Changing a minibinder against a DUF2384 domain-containing protein

The target is a DUF2384 domain-containing protein from Bacteroidota.

Target sequence: MKIIKNGISKTYLEVLKKATSLDYDSLAGALSVTRATLINKKGTEKFSGQISERIVSLADLYSFGYEVFEDKDRFNKWMFIPNQALGGLAPFDIVDNYYGREEIRSLIGRVAYGVYS

Starting binder sequence: DVEFTISEYEGGDHWRLEFEADGRVLRFEVRREKNLYYVTFPDYGEFPVEDFDELLQVAMFIMRLLQ

Modelled complex:
Amino acid sequence: MKIIKNGISKTYLEVLKKATSLDYDSLAGALSVTRATLINKKGTEKFSGQISERIVSLADLYSFGYEVFEDKDRFNKWMFIPNQALGGLAPFDIVDNYYGREEIRSLIGRVAYGVYS
Amino acid sequence: DVEFTISEYEGGDHWRLEFEADGRVLRFEVRREKNLYYVTFPDYGEFPVEDFDELLQVAMFIMRLLQ
Repeated sequence: MKIIKNGISKTYLEVLKKATSLDYDSLAGALSVTRATLINKKGTEKFSGQISERIVSLADLYSFGYEVFEDKDRFNKWMFIPNQALGGLAPFDIVDNYYGREEIRSLIGRVAYGVYS
Repeated sequence: DVEFTISEYEGGDHWRLEFEADGRVLRFEVRREKNLYYVTFPDYGEFPVEDFDELLQVAMFIMRLLQ
């Protein structure tokens, strides 16, 4: 169920940023927006529907990773570790698009079945 | 399927809230200042929220991160 009705607020983004330990440059890259786009929103201001969907998608991916890894710090680090299943790229290198996020989600799922990478 | 409890604290502009879902409990505080509410989540700090829908949205996200 999508609980977001009128866009995602800056507060939600700030919680995501704190949870993931991403800086604004990395977060902007993952969301395919400029750093200014993220920073210029203030307080309870809301992002556009398109950007809001990207934020929720990234949050869902990390939430799934945290659930599977049961260790937030370990998952956060894993996102930056080169991975043979990704041809030597780190998960974070491909997180900025739909297909990359789907591939990461699949890889996290393999960890859930006891296949580590 | 969220359950919540509200306890007023310090005279009407400060509340303690407890959200519970799927065996997970998030306890946090809300204070009012002027026309905004400020929510303080353990380990995440203080954030402004405009209304209950926004509070619920953010609180439910944090509850998913509890592991």

All structures and effects on binding here are computed, not measured.

The reference is the best binder so far, initially the starting one. Does changing it by Tyr44His + Arg64His leave binding intact?

Prediction: No, it badly impairs binding. The binder's Tyr44, on a strand, lies against target Val15, Lys18 and Ala19 and hydrogen-bonds to Lys72, while its helical Arg64 forms a salt bridge with target Asp60. The mutant cannot be placed reliably, and neither histidine can be blamed separately.

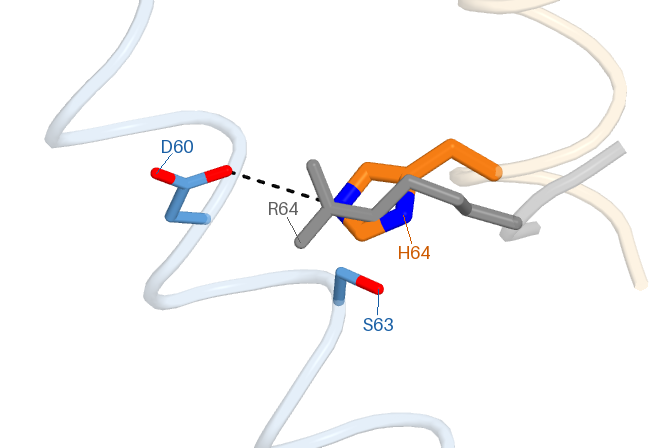
Arg64His near target Asp60 and Ser63, with the old side chain gray, the new one orange and target residues blue. Dashes in these pictures mark polar contacts in a single prediction; the text goes by what most predictions agree on, which may be fewer bonds.

Claim: the Arg64Pro mutant and the reference bind the target about equally. True or false?

Prediction: False; the mutant binds better and becomes the reference. The salt bridge to target Asp60 gives way to a backbone hydrogen bond with Ser63, and binder Gln57 gains a hydrogen bond to target Tyr12. Proline often bends helices, so it may reseat this helix near its end.

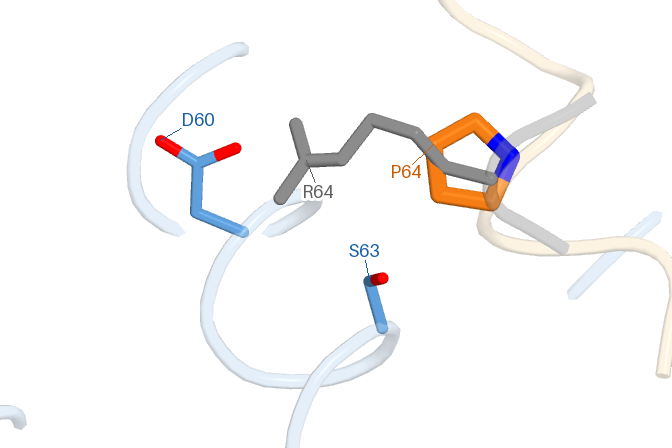
Arg64Pro near target Asp60 and Ser63.

Does Glu50Asp + Ile62Thr give better affinity than the reference has?

Prediction: No, far poorer affinity. The binder's loop residue Glu50 rests on target Thr44, and its helical Ile62 on Val15. One change shortens the reach of an acid and the other makes a hydrophobic side chain smaller and more polar. No dependable complex emerges to show which matters.

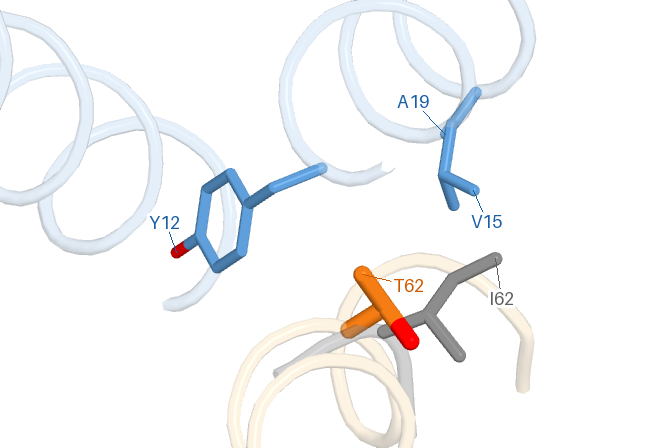
Ile62Thr near target Tyr12, Val15 and Ala19.

Which binds more tightly, the Tyr44Trp + Phe47Asp + Phe61Leu mutant or the reference?

Prediction: The reference, by a wide margin. Binder Phe47, on the same strand as Tyr44, covers target Thr11, Glu14 and Val15, while helical Phe61 nestles among Met1, Tyr12, Val15, Leu16, Val56 and Ala59. The mutant's position is uncertain. Losing both rings and putting an acid near target Glu14 are plausible causes, though the bulkier tryptophan may contribute.

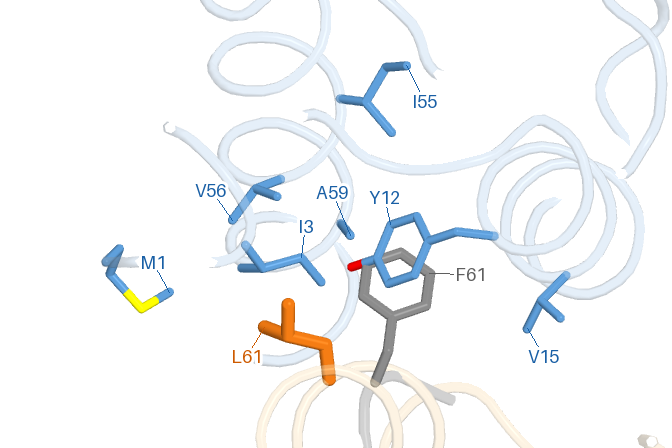
Phe61Leu near target Tyr12, Val15, Val56 and Ala59.

Could you tell me whether Tyr44Glu tends to improve or spoil binding?

Prediction: It tends to spoil it. Glutamate keeps the contact with target Lys18 but loses Ala19. Although an acid beside a lysine looks attractive, no salt bridge appears, which suggests that nonpolar coverage matters more here.

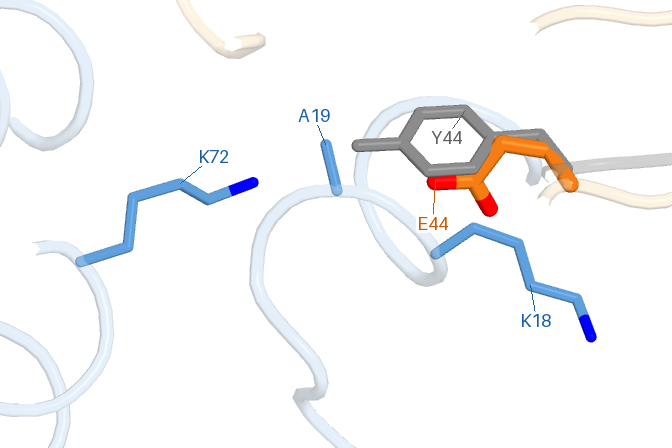
Tyr44Glu near target Lys18, Ala19 and Lys72.

Classify Phe41Ile as affinity-enhancing, affinity-reducing or neutral.

Prediction: Neutral, so the reference stays. The binder's strand residue Phe41 leans on target Val15, which isoleucine only grazes. That contact seems dispensable.

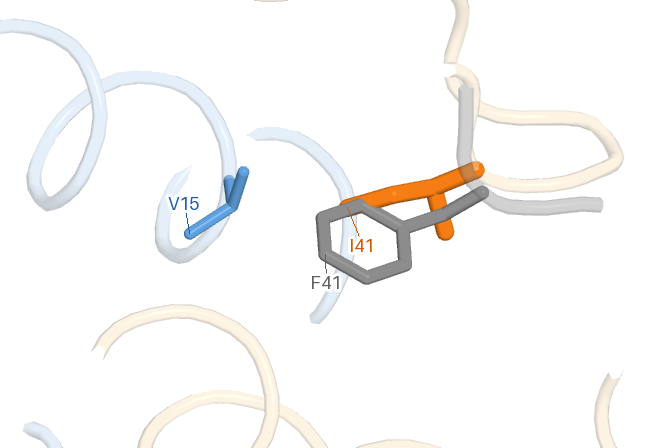
Phe41Ile near target Val15.

Does Phe47Ile leave binding intact?

Prediction: No, it severely impairs binding. The binder's ring spans target Thr11, Glu14 and Val15, and with isoleucine no convincing complex forms. Both side chains are hydrophobic, so the broad, flat shape of phenylalanine is probably what this helical surface needs.

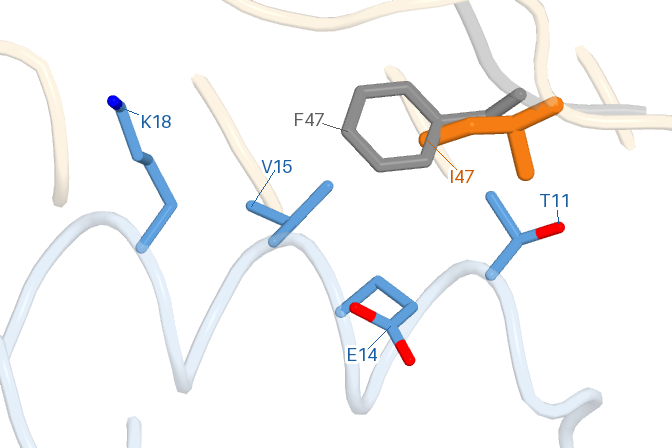
Phe47Ile near target Thr11, Glu14, Val15 and Lys18.

Claim: the Leu66Ile mutant and the reference bind about equally. True or false?

Prediction: True, about equally, and the change is not kept. Leu66, in the binder's tail, has no lasting target contact, and isoleucine just brushes target Lys72. The bond from binder Pro64 to target Ser63 disappears without evident cost, so it probably does not explain proline's benefit.

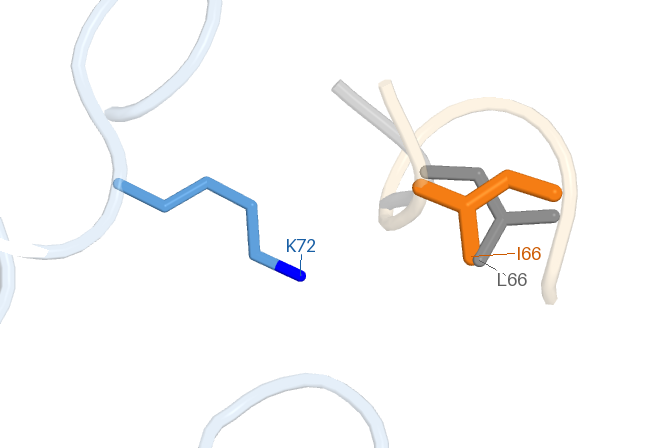
Leu66Ile near target Lys72.

Does Gln57Ile give better affinity than the reference has?

Prediction: No, much poorer affinity, with no trustworthy placement. Gln57 on the binder's helix hydrogen-bonds to target Tyr12. Isoleucine cannot do so, and its branching close to the backbone may also fit poorly here.

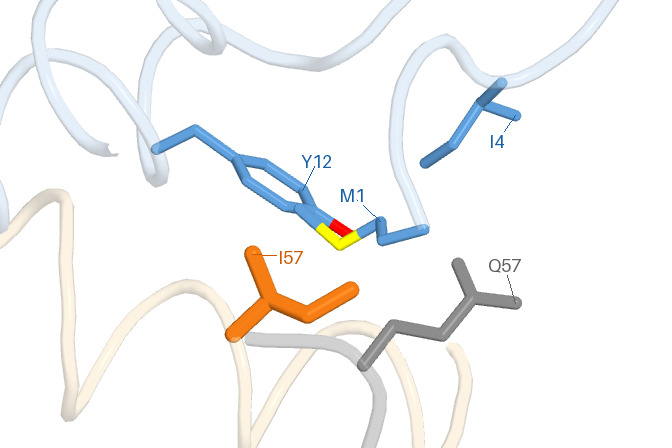
Gln57Ile, overlaid on the reference's pose, near target Met1, Ile4 and Tyr12.

Compare the Met63Leu mutant with the reference: which binds more tightly?

Prediction: Neither; they look equivalent, and the reference stays. This position on the binder's helix makes no steady target contact with either side chain.

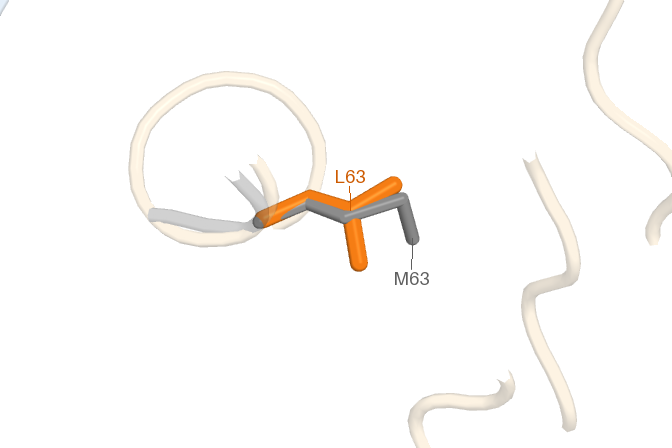
Met63Leu, with no target residue close enough to draw.

Would you expect Tyr44Ile + Glu50Trp + Gln57His to improve or spoil binding?

Prediction: It spoils it considerably. Binder Trp50 still rests on target Thr44 and adds a hydrogen bond to its backbone. However, binder Ile44 keeps target Lys18 without Ala19, and binder His57 hardly reaches target Tyr12. These losses echo earlier single changes at both positions, but the blame cannot be divided.

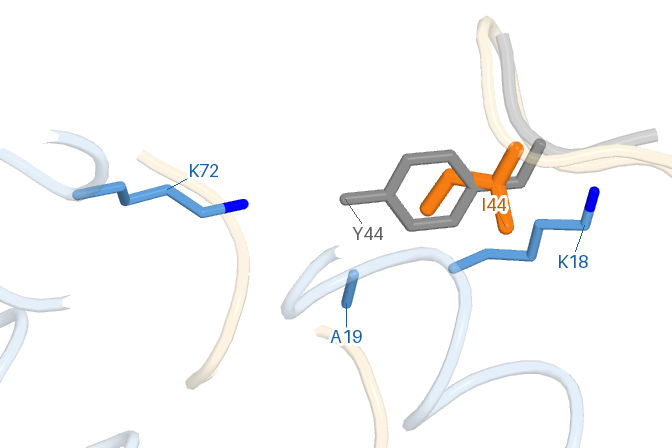
Tyr44Ile near target Lys18, Ala19 and Lys72.

Is Val49Tyr + Gln67Tyr affinity-enhancing, affinity-reducing or neutral?

Prediction: Strongly affinity-reducing. The binder's strand residue Val49 skims target Thr11 and Thr44, and its terminal Gln67 lies against Lys72. Either large ring might crowd the interface, but the mutant is too uncertainly placed to tell.

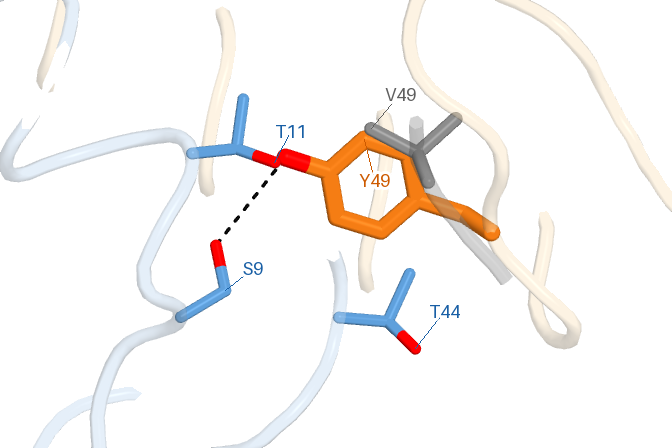
Val49Tyr near target Ser9, Thr11 and Thr44.

Does binding survive Phe47Ser + Pro48Asn + Leu65Trp?

Prediction: No, it is greatly impaired, and no reliable complex results. Binder Pro48 sits against target Gly43 and Thr44, with a backbone hydrogen bond to Thr11. Binder Leu65, at the end of the helix, fits among target Ala19, Ala59, Tyr62, Ser63 and Tyr66, where tryptophan may be too large. Losing the binder's Phe47 ring could suffice, so the other changes cannot be judged.

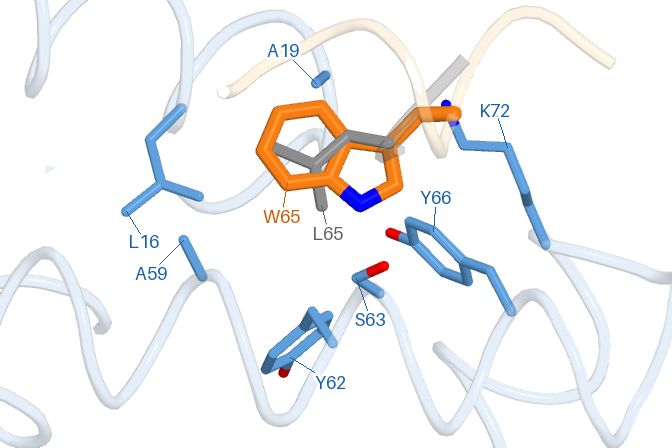
Leu65Trp, overlaid on the reference's pose, near target Ala19, Ala59, Tyr62, Ser63 and Tyr66.

Claim: the Phe41Ile + Tyr44Leu mutant and the reference bind about equally. True or false?

Prediction: False; the mutant binds better, and both changes carry forward. Binder Ile41 again only grazes target Val15, while Leu44 keeps both target Lys18 and Ala19. Binder Phe47 gains target Lys18 and binder Ile62 gains target Ala19, although the hydrogen bond to target Tyr12 lapses. Since Phe41Ile alone is neutral, leucine probably drives the gain, perhaps by letting its neighbors settle closer, though it may need Ile41 to do so.

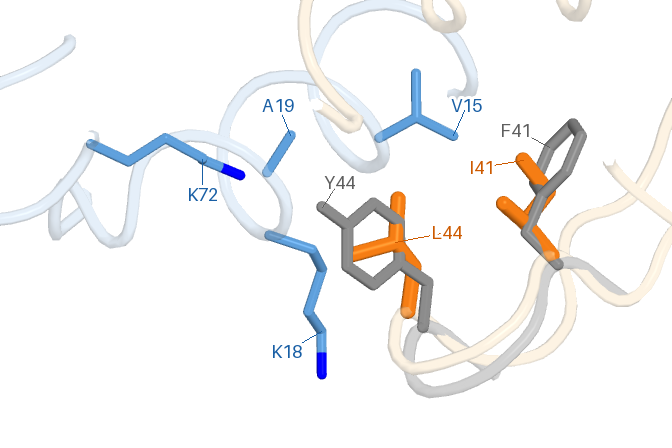
Tyr44Leu and Phe41Ile near target Val15, Lys18, Ala19 and Lys72.

Does Val58Thr + Phe61Tyr give better affinity than the reference has?

Prediction: No, far poorer affinity. On the binder's helix, Val58 touches target Thr11, Tyr12 and Val15, but threonine keeps only Tyr12. Binder Tyr61 loses target Val15, Leu16 and Ala59 and picks up Ile3. Each change brings a hydroxyl into a largely nonpolar region, which probably disfavors close packing.

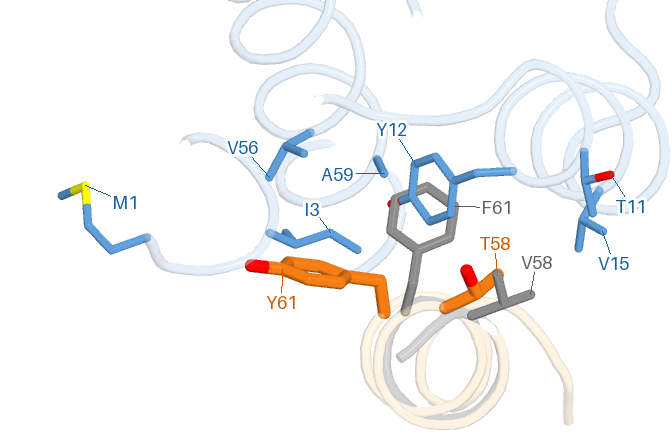
Phe61Tyr and Val58Thr near target Ile3, Thr11, Tyr12, Val15 and Ala59.

Which binds more tightly, the Asp53Glu mutant or the reference?

Prediction: Neither, so the reference stays. Neither acid at this position on the binder's helix engages the target steadily. Binder Gln57 regains its hydrogen bond to target Tyr12 without clear benefit, suggesting that this bond alone does not explain the damage from Gln57Ile.

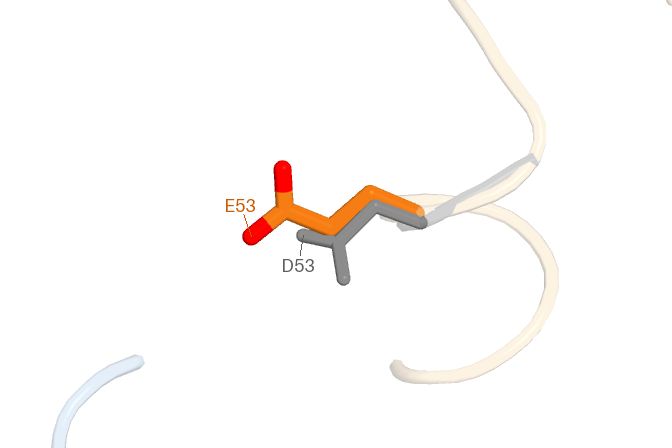
Asp53Glu, with no target residue close enough to draw.

Could you tell me whether Arg24Lys + Val58Leu + Ile62Thr tends to improve or spoil binding?

Prediction: It tends to improve it, and this mutant becomes the reference. Binder position 24, on a strand, has no stable target contact before or after. Binder Leu58 keeps target Thr11 and Tyr12 but releases Val15, while binder Thr62 keeps target Val15 but releases Ala19. Binder Phe61 now reaches target Ile55, and binder Glu50 and Gln57 hydrogen-bond to target Thr44 and Tyr12 respectively.

Growing one helix side chain while shrinking another a turn away may seat the helix better, though no single change earns the credit. Threonine is acceptable here, so its earlier failure may reflect Glu50Asp or the different neighbors.

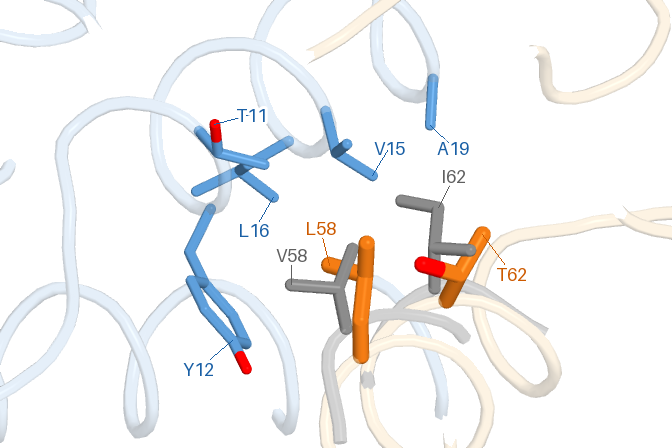
Val58Leu and Ile62Thr near target Thr11, Tyr12, Val15, Leu16 and Ala19.

Classify Phe61Tyr as affinity-enhancing, affinity-reducing or neutral.

Prediction: Strongly affinity-reducing. Tyrosine keeps target Tyr12 and gains Ile3, but abandons Val15, Leu16, Ile55, Val56 and Ala59. A new salt bridge from binder Glu50 to target Lys46 does not compensate. The only chemical difference is a hydroxyl, for which this hydrophobic pocket apparently offers no room or partner.

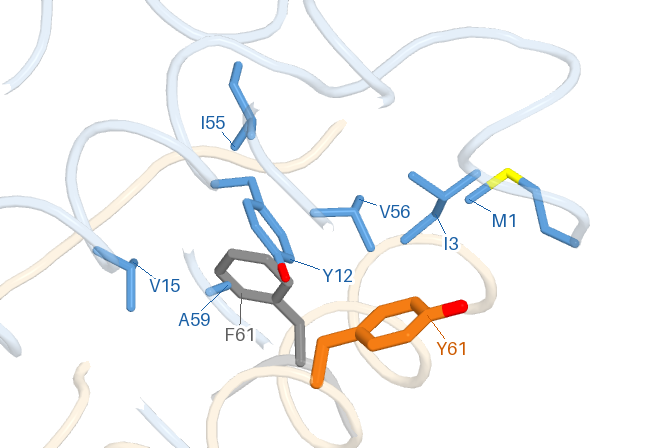
Phe61Tyr near target Ile3, Tyr12, Val15, Ile55, Val56 and Ala59.

Does Glu54Ile + Leu58Ala + Phe61Asp leave binding intact?

Prediction: No, it badly impairs binding, leaving no credible placement. The binder's helical Glu54 only skirts target Ser9 and Tyr12. Alanine removes most of the side chain covering target Thr11 and Tyr12, and aspartate offers a charge to the hydrophobic pocket. That last change is the likeliest culprit, though it is not isolated.

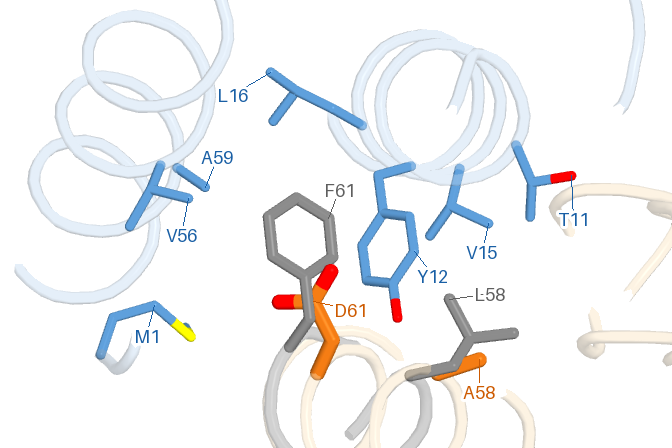
Phe61Asp and Leu58Ala, overlaid on the reference's pose, near target Thr11, Tyr12, Val15, Leu16, Val56 and Ala59.

The best design overall carries Arg24Lys + Phe41Ile + Tyr44Leu + Val58Leu + Ile62Thr + Arg64Pro. It is predicted to bind far better than the starting binder, with a confidently modelled interface.

Final binder sequence: DVEFTISEYEGGDHWRLEFEADGKVLRFEVRREKNLYYVTIPDLGEFPVEDFDELLQLAMFTMPLLQ

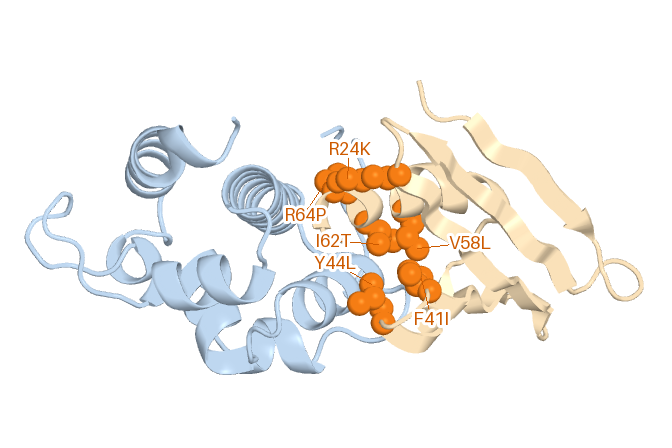
The final complex, with the target pale blue, the binder pale orange and side chains that differ from the start as orange spheres.

The predictions favor a binder that covers the target's helix from Thr11 to Ala19 with well-fitted hydrophobic side chains. Binder Phe61 fills the pocket of target Tyr12, Val15, Leu16, Ile55, Val56 and Ala59, and binder Phe47 lies across target Thr11, Glu14, Val15 and Lys18. At binder position 44, leucine, in company with Ile41, suits target Lys18 and Ala19. On the binder's helix, the models prefer glutamine at 57 beside target Tyr12, Leu58 together with Thr62, and proline over arginine at 64.

Binder Pro48 and Glu50, by target Thr44, and Leu65, by target Ala19 and Ala59, are worth keeping, though none is changed alone. Binder positions 53, 63 and 66 tolerate conservative changes without predicted gain. The predictions argue against a hydroxyl on the ring at binder position 61, isoleucine at 47 or 57, and glutamate at 44, and against trading hydrophobic fit for an extra polar contact.